# Substitutions in an antibody Fv against a DUF2249 protein

The binder covers a mostly helical surface of a DUF2249 domain-containing protein from Mesorhizobium. One helical stretch presents small polar side chains, a leucine and an aspartate, and another presents basic residues followed by alanine and phenylalanines.

Target sequence: MMVYDVRRLASANKDSAILSMFDGLHTGEAVQVVCDFDPSRLERKFRAFFAEGYEWTCLRSGPPDWHIEIGKISTLPECGCK

Starting Fv: VH: QVQLKESGPGLVAPSQSLSITCTVSGFSLTSYAVNWVRQPPGKGLEWLGMITESGSASYNSALKSRLSISKDNSKSQVFLKMNSLHTDDTARYYCARDNRRGLDYWGQGTTLTVSS VL: DIQMTQSPASLSASVGETVTITCRASGNDDVVVAWYQQKQGKSPQLLVYYDTLLEDGVPSRFSGSGSGTQYSLKINSLQPEDFGSYYCQHRQSNTSTFGGGTKLEIK

The two are predicted to dock like this:
């Protein structure tokens, strides 16, 4: 399981960094995100933007740190195209 | 190289229908969604709708009753149809590739004039 | 649909100045925002995605910011090539709305 720790990033970039990380995942991949803020608002962004295409699991609830696992899932059957 | 090119009739009378074709190259329509955006002369951008990789279409709610978006993946073409045209539909019509982050490649657009 | 109220509608500034353009989304704070530049007679170009991230090739004098329903594009040290129109776009999975646009004119 890859770990993505965003605590050292500038505060203004933390949401954007996690969104970008998720965008780069392939279907079936997951990453553990370590952040120093309550990510509940970020999950609402995920639901609005990615709909049902993600899984979100709280592994450790803060404060001071939150550990969440974000997985990319398919919302539709794969078409078989390469 | 990624390219999109719109092709349409140029001039149409009110109450008639519009069909515009977006021909894409350098990417597969099964890998990227395509959006339609229009811009009336001297005015801002207006989102019309999109068609996803899987072929699901969604539309601007104010225009939904008049719009239809479809595609043919094998021909690399996306189609915009708009019924019951008004002079207010006069605009430049764009198609743009959606990489989930934003609209990263745009066609040059094609102008539609709706005039008696 | 979510509405994006963009301000100002037009703006004049000199080379070297810093300008800020704002967008406010109607409703709750569950939007993701992109920003576009459209130079005169050209197609729009993506500048910013995911609220704050710069598209490849966009100069670092551009920056996006915001949270909740309030979002901004800042252009530091304006250059002659920056004049044109700017649009915010809210994005959701199956719908999108552009702001009304901001025409930036260089004095």
């Amino acid at each position: 399981m890859m770990v993505y720790d965003v605590r050292r990033l500038a505060s203004a970039n933390k949401d954007s960094a996690i969104l970008s990380m998720f965008d780069g995942l392939h279907t079936g991949e997951a990453v553990q995100v370590v952040c120093d803020f309550d990510p509940s608002r970020l999950e609402r962004k995920f639901r609005a933007f990615f709909a049902e295409g993600y899984e979100w699991t709280c592994l450790r609830s803060g404060p001071p740190d939150w550990h969440i696992e974000i997985g990319k899932i398919s919302t539709l059957p794969e078409c078989g195209c390469k | 190289q990624v390219q999109l090119k719109e092709s349409g009739p140029g001039l149409v009378a009110p109450s008639q229908s519009l069909s515009i074709t977006c021909t894409v190259s350098g990417f597969s329509l099964t890998s990227y969604a395509v959006n339609w955006v229009r811009q009336p002369p001297g005015k801002g951008l207006e989102w019309l709708g999109m068609i996803t990789e899987s072929g699901s279409a969604s539309y601007n709610s104010a225009l939904k009753s008049r719009l239809s978006i479809s595609k043919d993946n094998s021909k690399s073409q996306v189609f915009l149809k708009m019924n019951s045209l008004h002079t207010d539909d006069t605009a430049r019509y764009y198609c743009a590739r959606d990489n989930r982050r934003g609209l990263d490649y745009w066609g040059q657009g094609t102008t539609l004039t709706v005039s008696s | 649909d979510i509405q994006m109220t963009q301000s100002p509608a037009s703006l004049s500034a000199s080379v070297g100045e810093t300008v800020t353009i704002t967008c406010r989304a109607s409703g709750n704070d569950d939007v993701v925002v992109a920003w576009y530049q459209q130079k005169q007679g050209k197609s729009p170009q993506l500048l910013v995605y995911y609220d704050t991230l710069l598209e490849d090739g966009v100069p670092s004098r551009f920056s996006g910011s915001g949270s909740g329903t309030q979002y901004s594009l800042k252009i530091n040290s304006l250059q002659p090539e920056d004049f044109g129109s700017y649009y915010c776009q809210h994005r959701q999975s199956n719908t999108s709305t552009f702001g009304g646009g901001t025409k930036l004119e260089i004095k």

HC and LC mark the binder's heavy and light chains, each numbered sequentially. All structures and outcomes here are in silico predictions from a model of the interface, not measurements. Each mutant is compared with the parent sequence, the best design up to that point.

1. LC D51E, in CDR-L2, leaves predicted affinity about the same and is not retained. Either acid forms a salt bridge with target Lys45, although glutamate also lies near the like charge of target Asp15. The bridge to target Arg44 passes from LC Asp30 to LC Asp29.

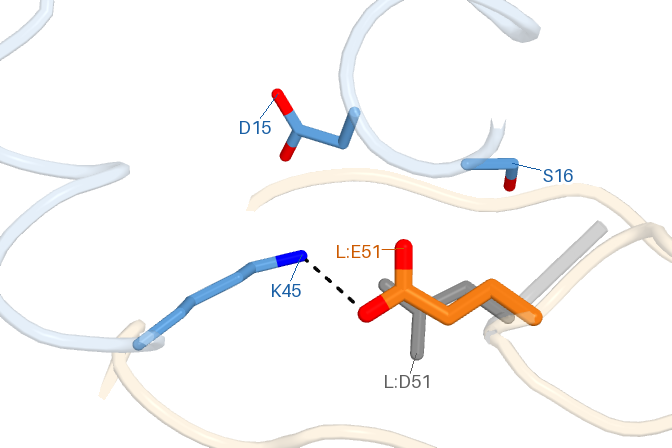
LC D51E with target Asp15, Ser16 and Lys45, showing the old side chain in gray, the new in orange and target residues in blue. Only one of the repeated predictions is pictured each time, with dashes for its possible hydrogen bonds; some don't hold up in repeat predictions, and the text doesn't count them.

2. LC D30E, in CDR-L1, gives a predicted gain and enters the parent sequence. Aspartate pairs with target Arg44, whereas glutamate pairs with target Arg41 and rests against both Arg41 and Lys45. The extra methylene probably improves the fit to this basic patch.

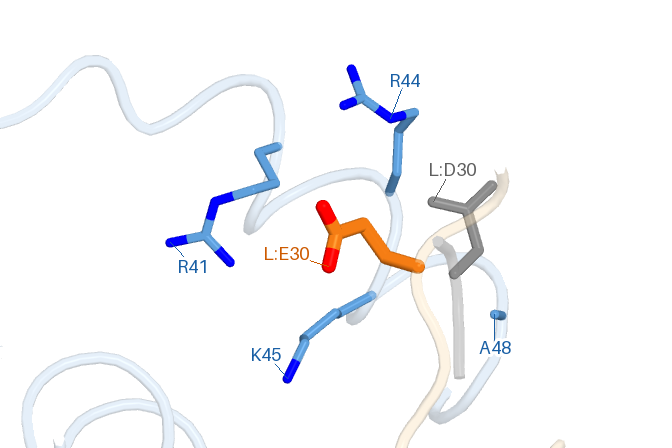
LC D30E with target Arg41, Arg44 and Lys45.

3. LC D51T is expected to reduce affinity. Threonine cannot replace the salt bridge to target Lys45, and the mutant has no reliable modelled position on the target. Since glutamate is tolerated here, charge appears to matter more than length.

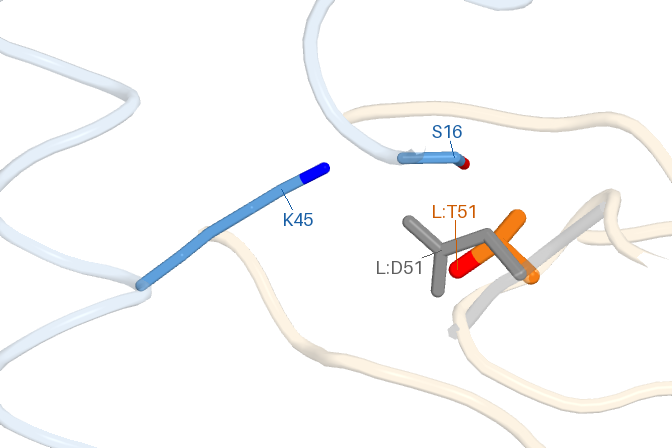
LC D51T with target Ser16 and Lys45.

4. HC R101K, LC Y50W and LC S93R together underperform in silico. In the parent sequence, HC Arg101 pairs with target Asp23, LC Tyr50 lies against target Leu19, Ser20, Asp23 and Phe49, and LC Ser93 shares a backbone hydrogen bond with target Ala48. The new contacts are uncertain, and no single substitution can be blamed.

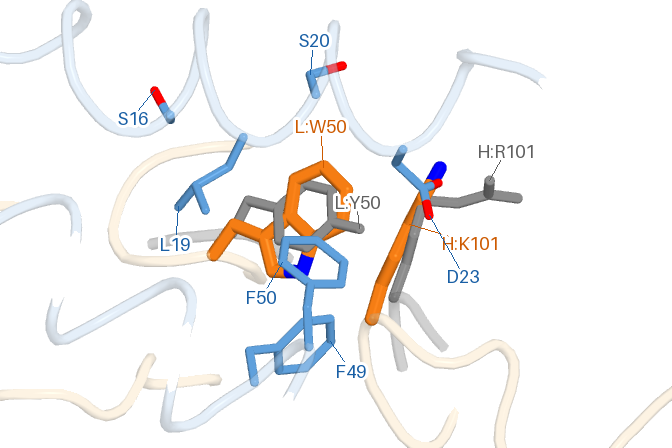
LC Y50W and HC R101K with target Leu19, Asp23 and Phe49.

5. HC R101L, in CDR-H3, causes a large predicted loss. Leucine offers no charge to pair with target Asp23, and no dependable complex emerges. The arginine salt bridge is therefore a likely anchor.

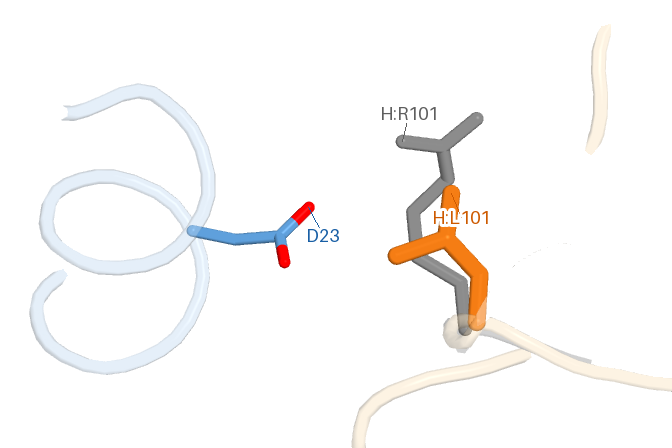
HC R101L with target Asp23.

6. LC Y50E, in CDR-L2, is expected to reduce affinity sharply. The mutant's placement is unresolved, but it plausibly suffers twice, losing the ring that covers target Leu19 and Phe49 and bringing a negative charge toward target Asp23.

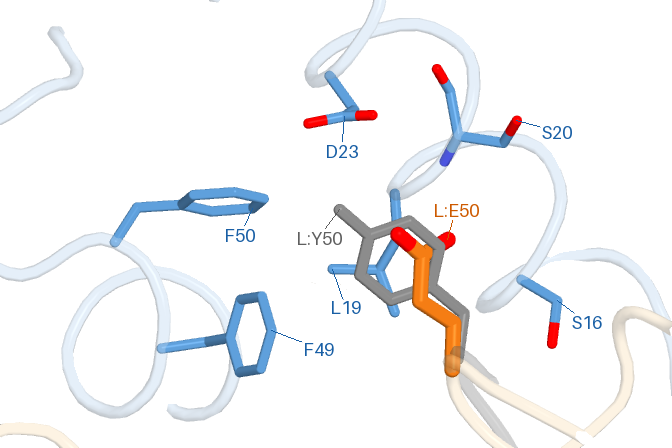
LC Y50E, overlaid on the parent's pose, with target Leu19, Asp23 and Phe49.

7. Combining LC E30D, Y50T and D51S produces a large predicted loss. The mutant shortens the acid beside target Arg41, removes the aromatic ring and gives up a salt bridge to target Lys45. Its binding geometry is uncertain, and each change may contribute.

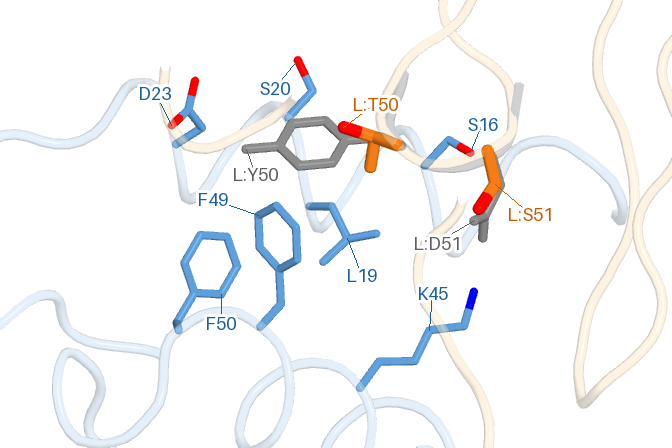
LC Y50T and D51S, overlaid on the parent's pose, with target Asp23, Lys45 and Phe49.

8. With LC Q92Y, N94T and T95S in CDR-L3, the mutant underperforms in silico. LC Tyr92 meets target Ala48 as glutamine does, and the other two positions make no lasting target contact before or after. The contacts do not explain this loss.

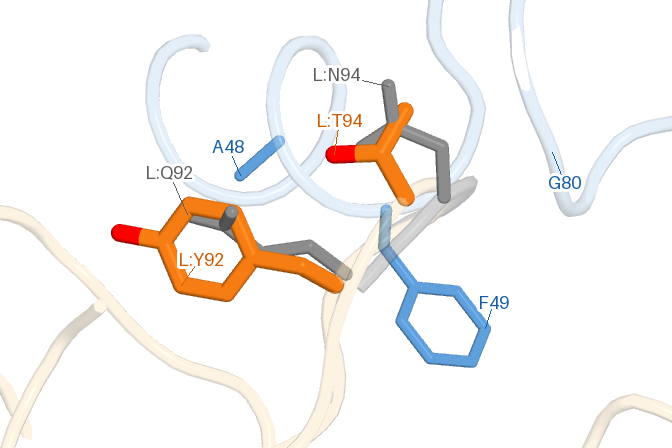
LC Q92Y and N94T with target Ala48, Phe49 and Gly80.

9. LC V31D, in CDR-L1, is expected to reduce affinity greatly. Valine hydrogen-bonds to target Lys45 through its backbone, so the nearby lysine need not favor an acidic side chain. Aspartate may disturb this already acidic loop, though there is no trustworthy model of the complex to confirm it.

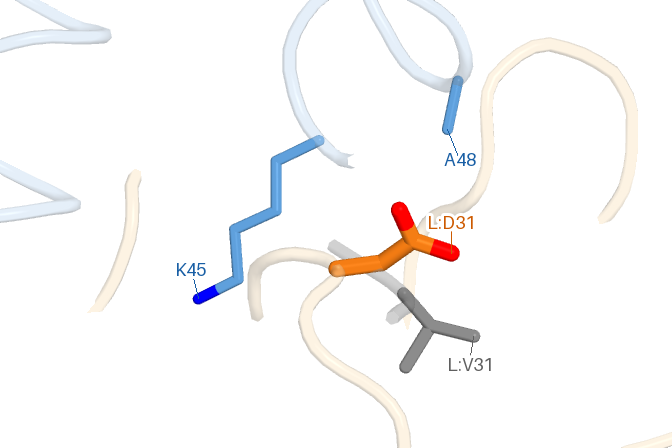
LC V31D with target Lys45 and Ala48.

10. HC R100N, LC E55A and LC Q92S together outperform the parent sequence in silico, and all are carried forward. HC Arg100 only grazes target Phe49 and Thr75, whereas asparagine hydrogen-bonds to target Asp23. LC position 55 makes no steady contact in either form. LC Ser92 touches target Ala48 more lightly than glutamine, while LC Ser93 adds a hydrogen bond to that alanine's backbone. The new bonds may explain the gain, but the substitutions' shares cannot be separated.

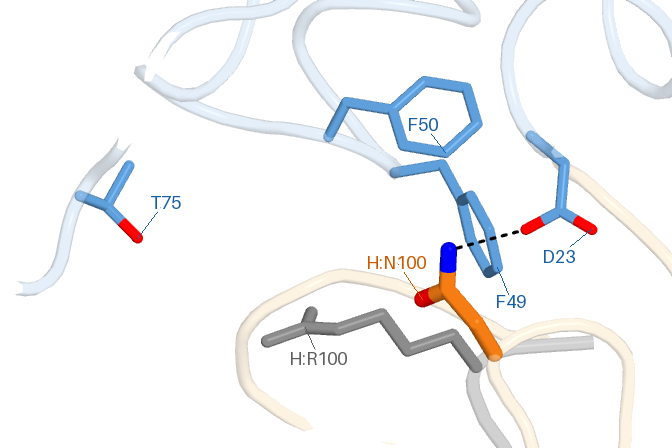
HC R100N with target Asp23, Phe49 and Thr75.

11. LC V31E, S92L and S93M bring a large predicted loss. The replaced residues supply hydrogen bonds to target Lys45 and Ala48, and the mutant cannot be placed with confidence. An acid at LC position 31 is again suspect, although added bulk in CDR-L3 could also interfere.

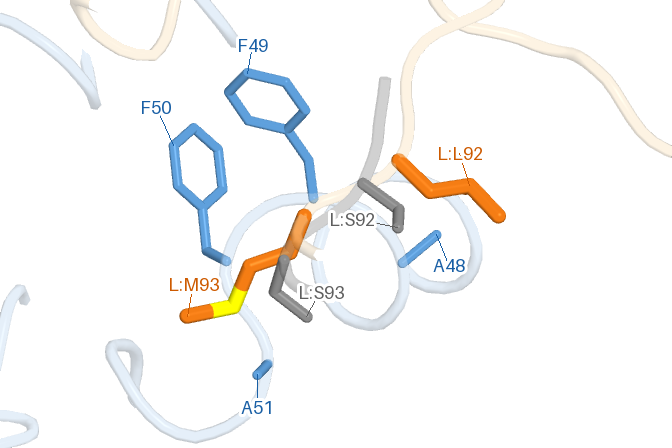
LC S92L and S93M with target Ala48, Phe49 and Ala51.

12. LC V32I, in CDR-L1, is neutral in silico, so valine stays. Isoleucine keeps the contacts with target Lys45 and Phe49 and also reaches Leu19, while LC Ser93 gains contact with target Phe49. More contact does not necessarily improve a design.

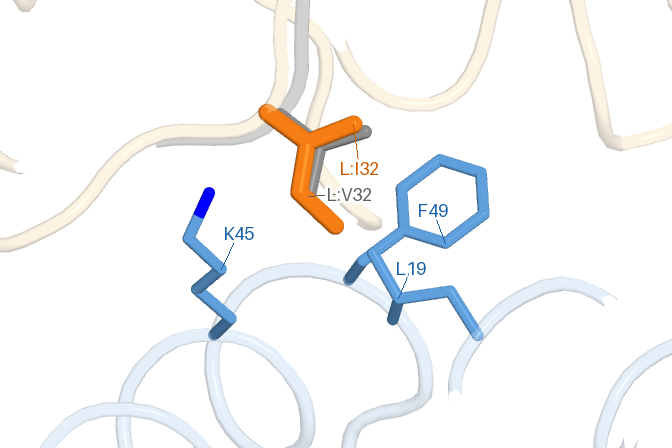
LC V32I with target Leu19, Lys45 and Phe49.

13. LC E30D, V32I and T52N are jointly expected to reduce affinity. LC Asp30 still pairs with target Arg41 but sits near target Asp15, and LC Ile32 again reaches target Leu19. LC Asn52 keeps threonine's hydrogen bond to target Ser16 and adds bonds to Asn13 and the Ala12 backbone. However, HC Asn100, the LC Tyr50 backbone and LC Tyr71 lose hydrogen bonds to target Asp23, Ser16 and Lys45, respectively. Because V32I alone is neutral, the other substitutions are likelier causes.

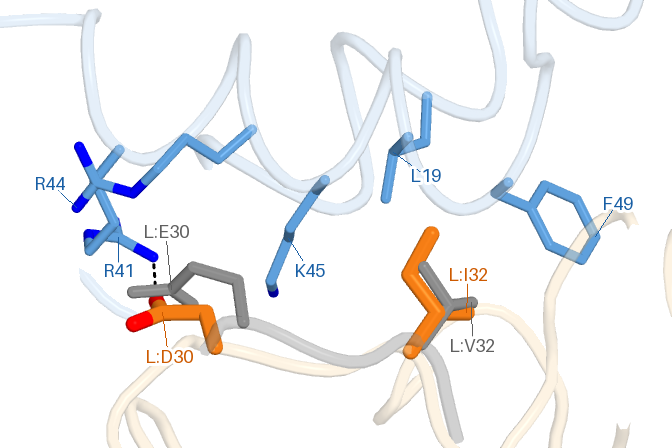
LC E30D and V32I with target Leu19, Arg41, Lys45 and Phe49.

14. LC Y50F yields a large predicted gain and joins the parent sequence. Removing the hydroxyl costs a hydrogen bond to target Asp23, but the residue keeps its other contacts and now also rests against target Ser16. Elsewhere, HC Asn100 meets target Phe49, HC Arg101 hydrogen-bonds to target Ser20, and LC Glu30 adds a salt bridge to target Lys45, while LC Ser93 loses its bonds to target Ala48. With the heavy chain already engaging Asp23, the hydroxyl may be dispensable, and its removal may let the interface settle better.

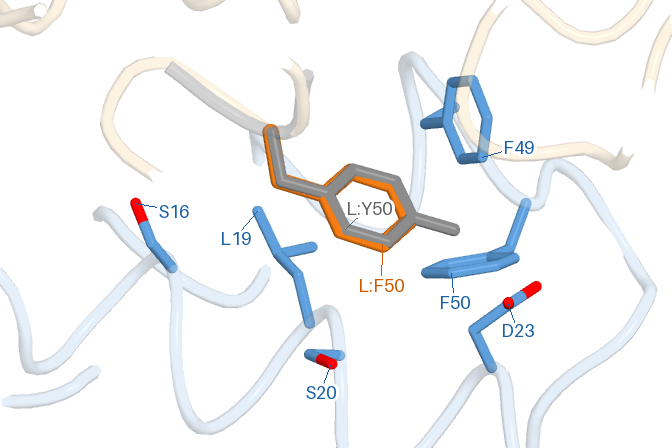
LC Y50F with target Ser16, Leu19, Ser20, Asp23 and Phe49.

15. HC N99D with LC E30D and F50L underperforms by a wide margin in silico. The resulting complex is too uncertain to interpret. HC Asn99 lightly contacts target Asp23, so an acid there may be repelled. Losing the ring at LC position 50 and shortening LC Glu30 may add to the cost.

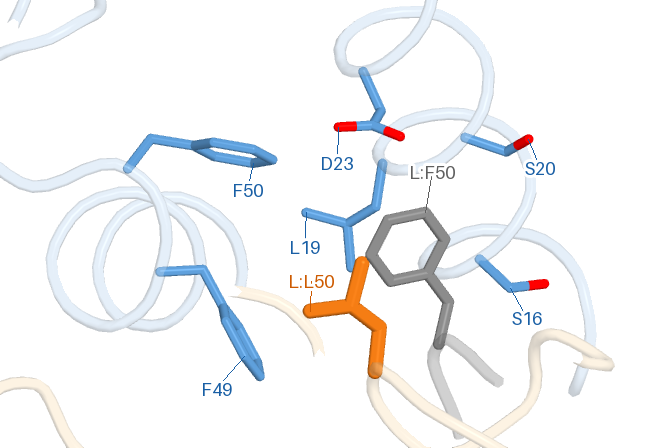
LC F50L with target Leu19, Asp23 and Phe49.

16. LC T52I, in CDR-L2, leads to a large predicted loss. Isoleucine still touches target Asn13 and Ser16 but cannot make threonine's hydrogen bonds to them, suggesting that this site needs a polar partner. LC Ser93 regains its bonds to target Ala48, but HC Asn100, HC Arg101 and LC Asp29 lose their interactions with target Phe49, Ser20 and Arg44, respectively.

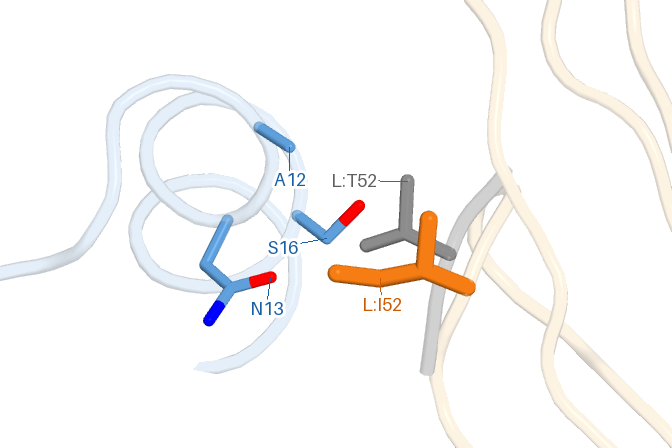
LC T52I with target Ala12, Asn13 and Ser16.

The best design is mutant 14, which carries HC R100N and LC D30E, Y50F, E55A and Q92S. It far outperforms the starting Fv in silico, and its interface is modelled with confidence.

Final Fv: VH: QVQLKESGPGLVAPSQSLSITCTVSGFSLTSYAVNWVRQPPGKGLEWLGMITESGSASYNSALKSRLSISKDNSKSQVFLKMNSLHTDDTARYYCARDNNRGLDYWGQGTTLTVSS VL: DIQMTQSPASLSASVGETVTITCRASGNDEVVVAWYQQKQGKSPQLLVYFDTLLADGVPSRFSGSGSGTQYSLKINSLQPEDFGSYYCQHRSSNTSTFGGGTKLEIK

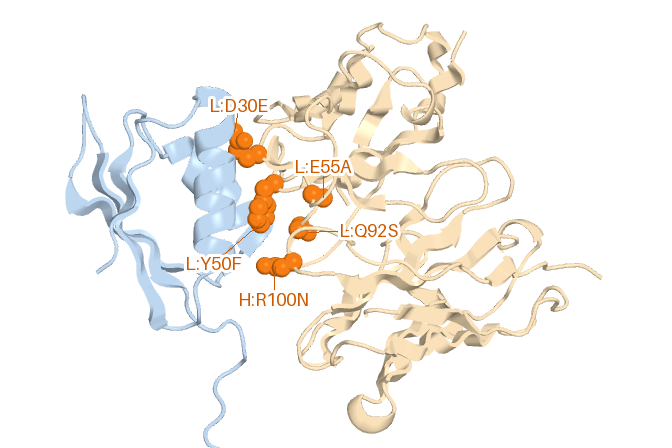
The final complex, with the target in pale blue, the binder in pale orange and side chains that differ from the start as orange spheres.

Against this target, the predictions favor a hydrophobic center flanked by matched polar groups. LC position 50 does best with phenylalanine against target Leu19 and Phe49, with valine or isoleucine nearby at LC position 32. The target's Arg41, Arg44 and Lys45 are met by acids at LC positions 29, 30 and 51, preferably glutamate at 30. Target Asp23 is served by HC Arg101 and HC Asn100, and target Asn13 and Ser16 by hydrogen bonds from LC Thr52.

The predictions disfavor acids at LC positions 31 and 50, loss of the charge at LC position 51, and hydrophobic replacements for HC Arg101 or LC Thr52. Larger residues at LC positions 92 and 93 also fare poorly, though they are tested only alongside other substitutions.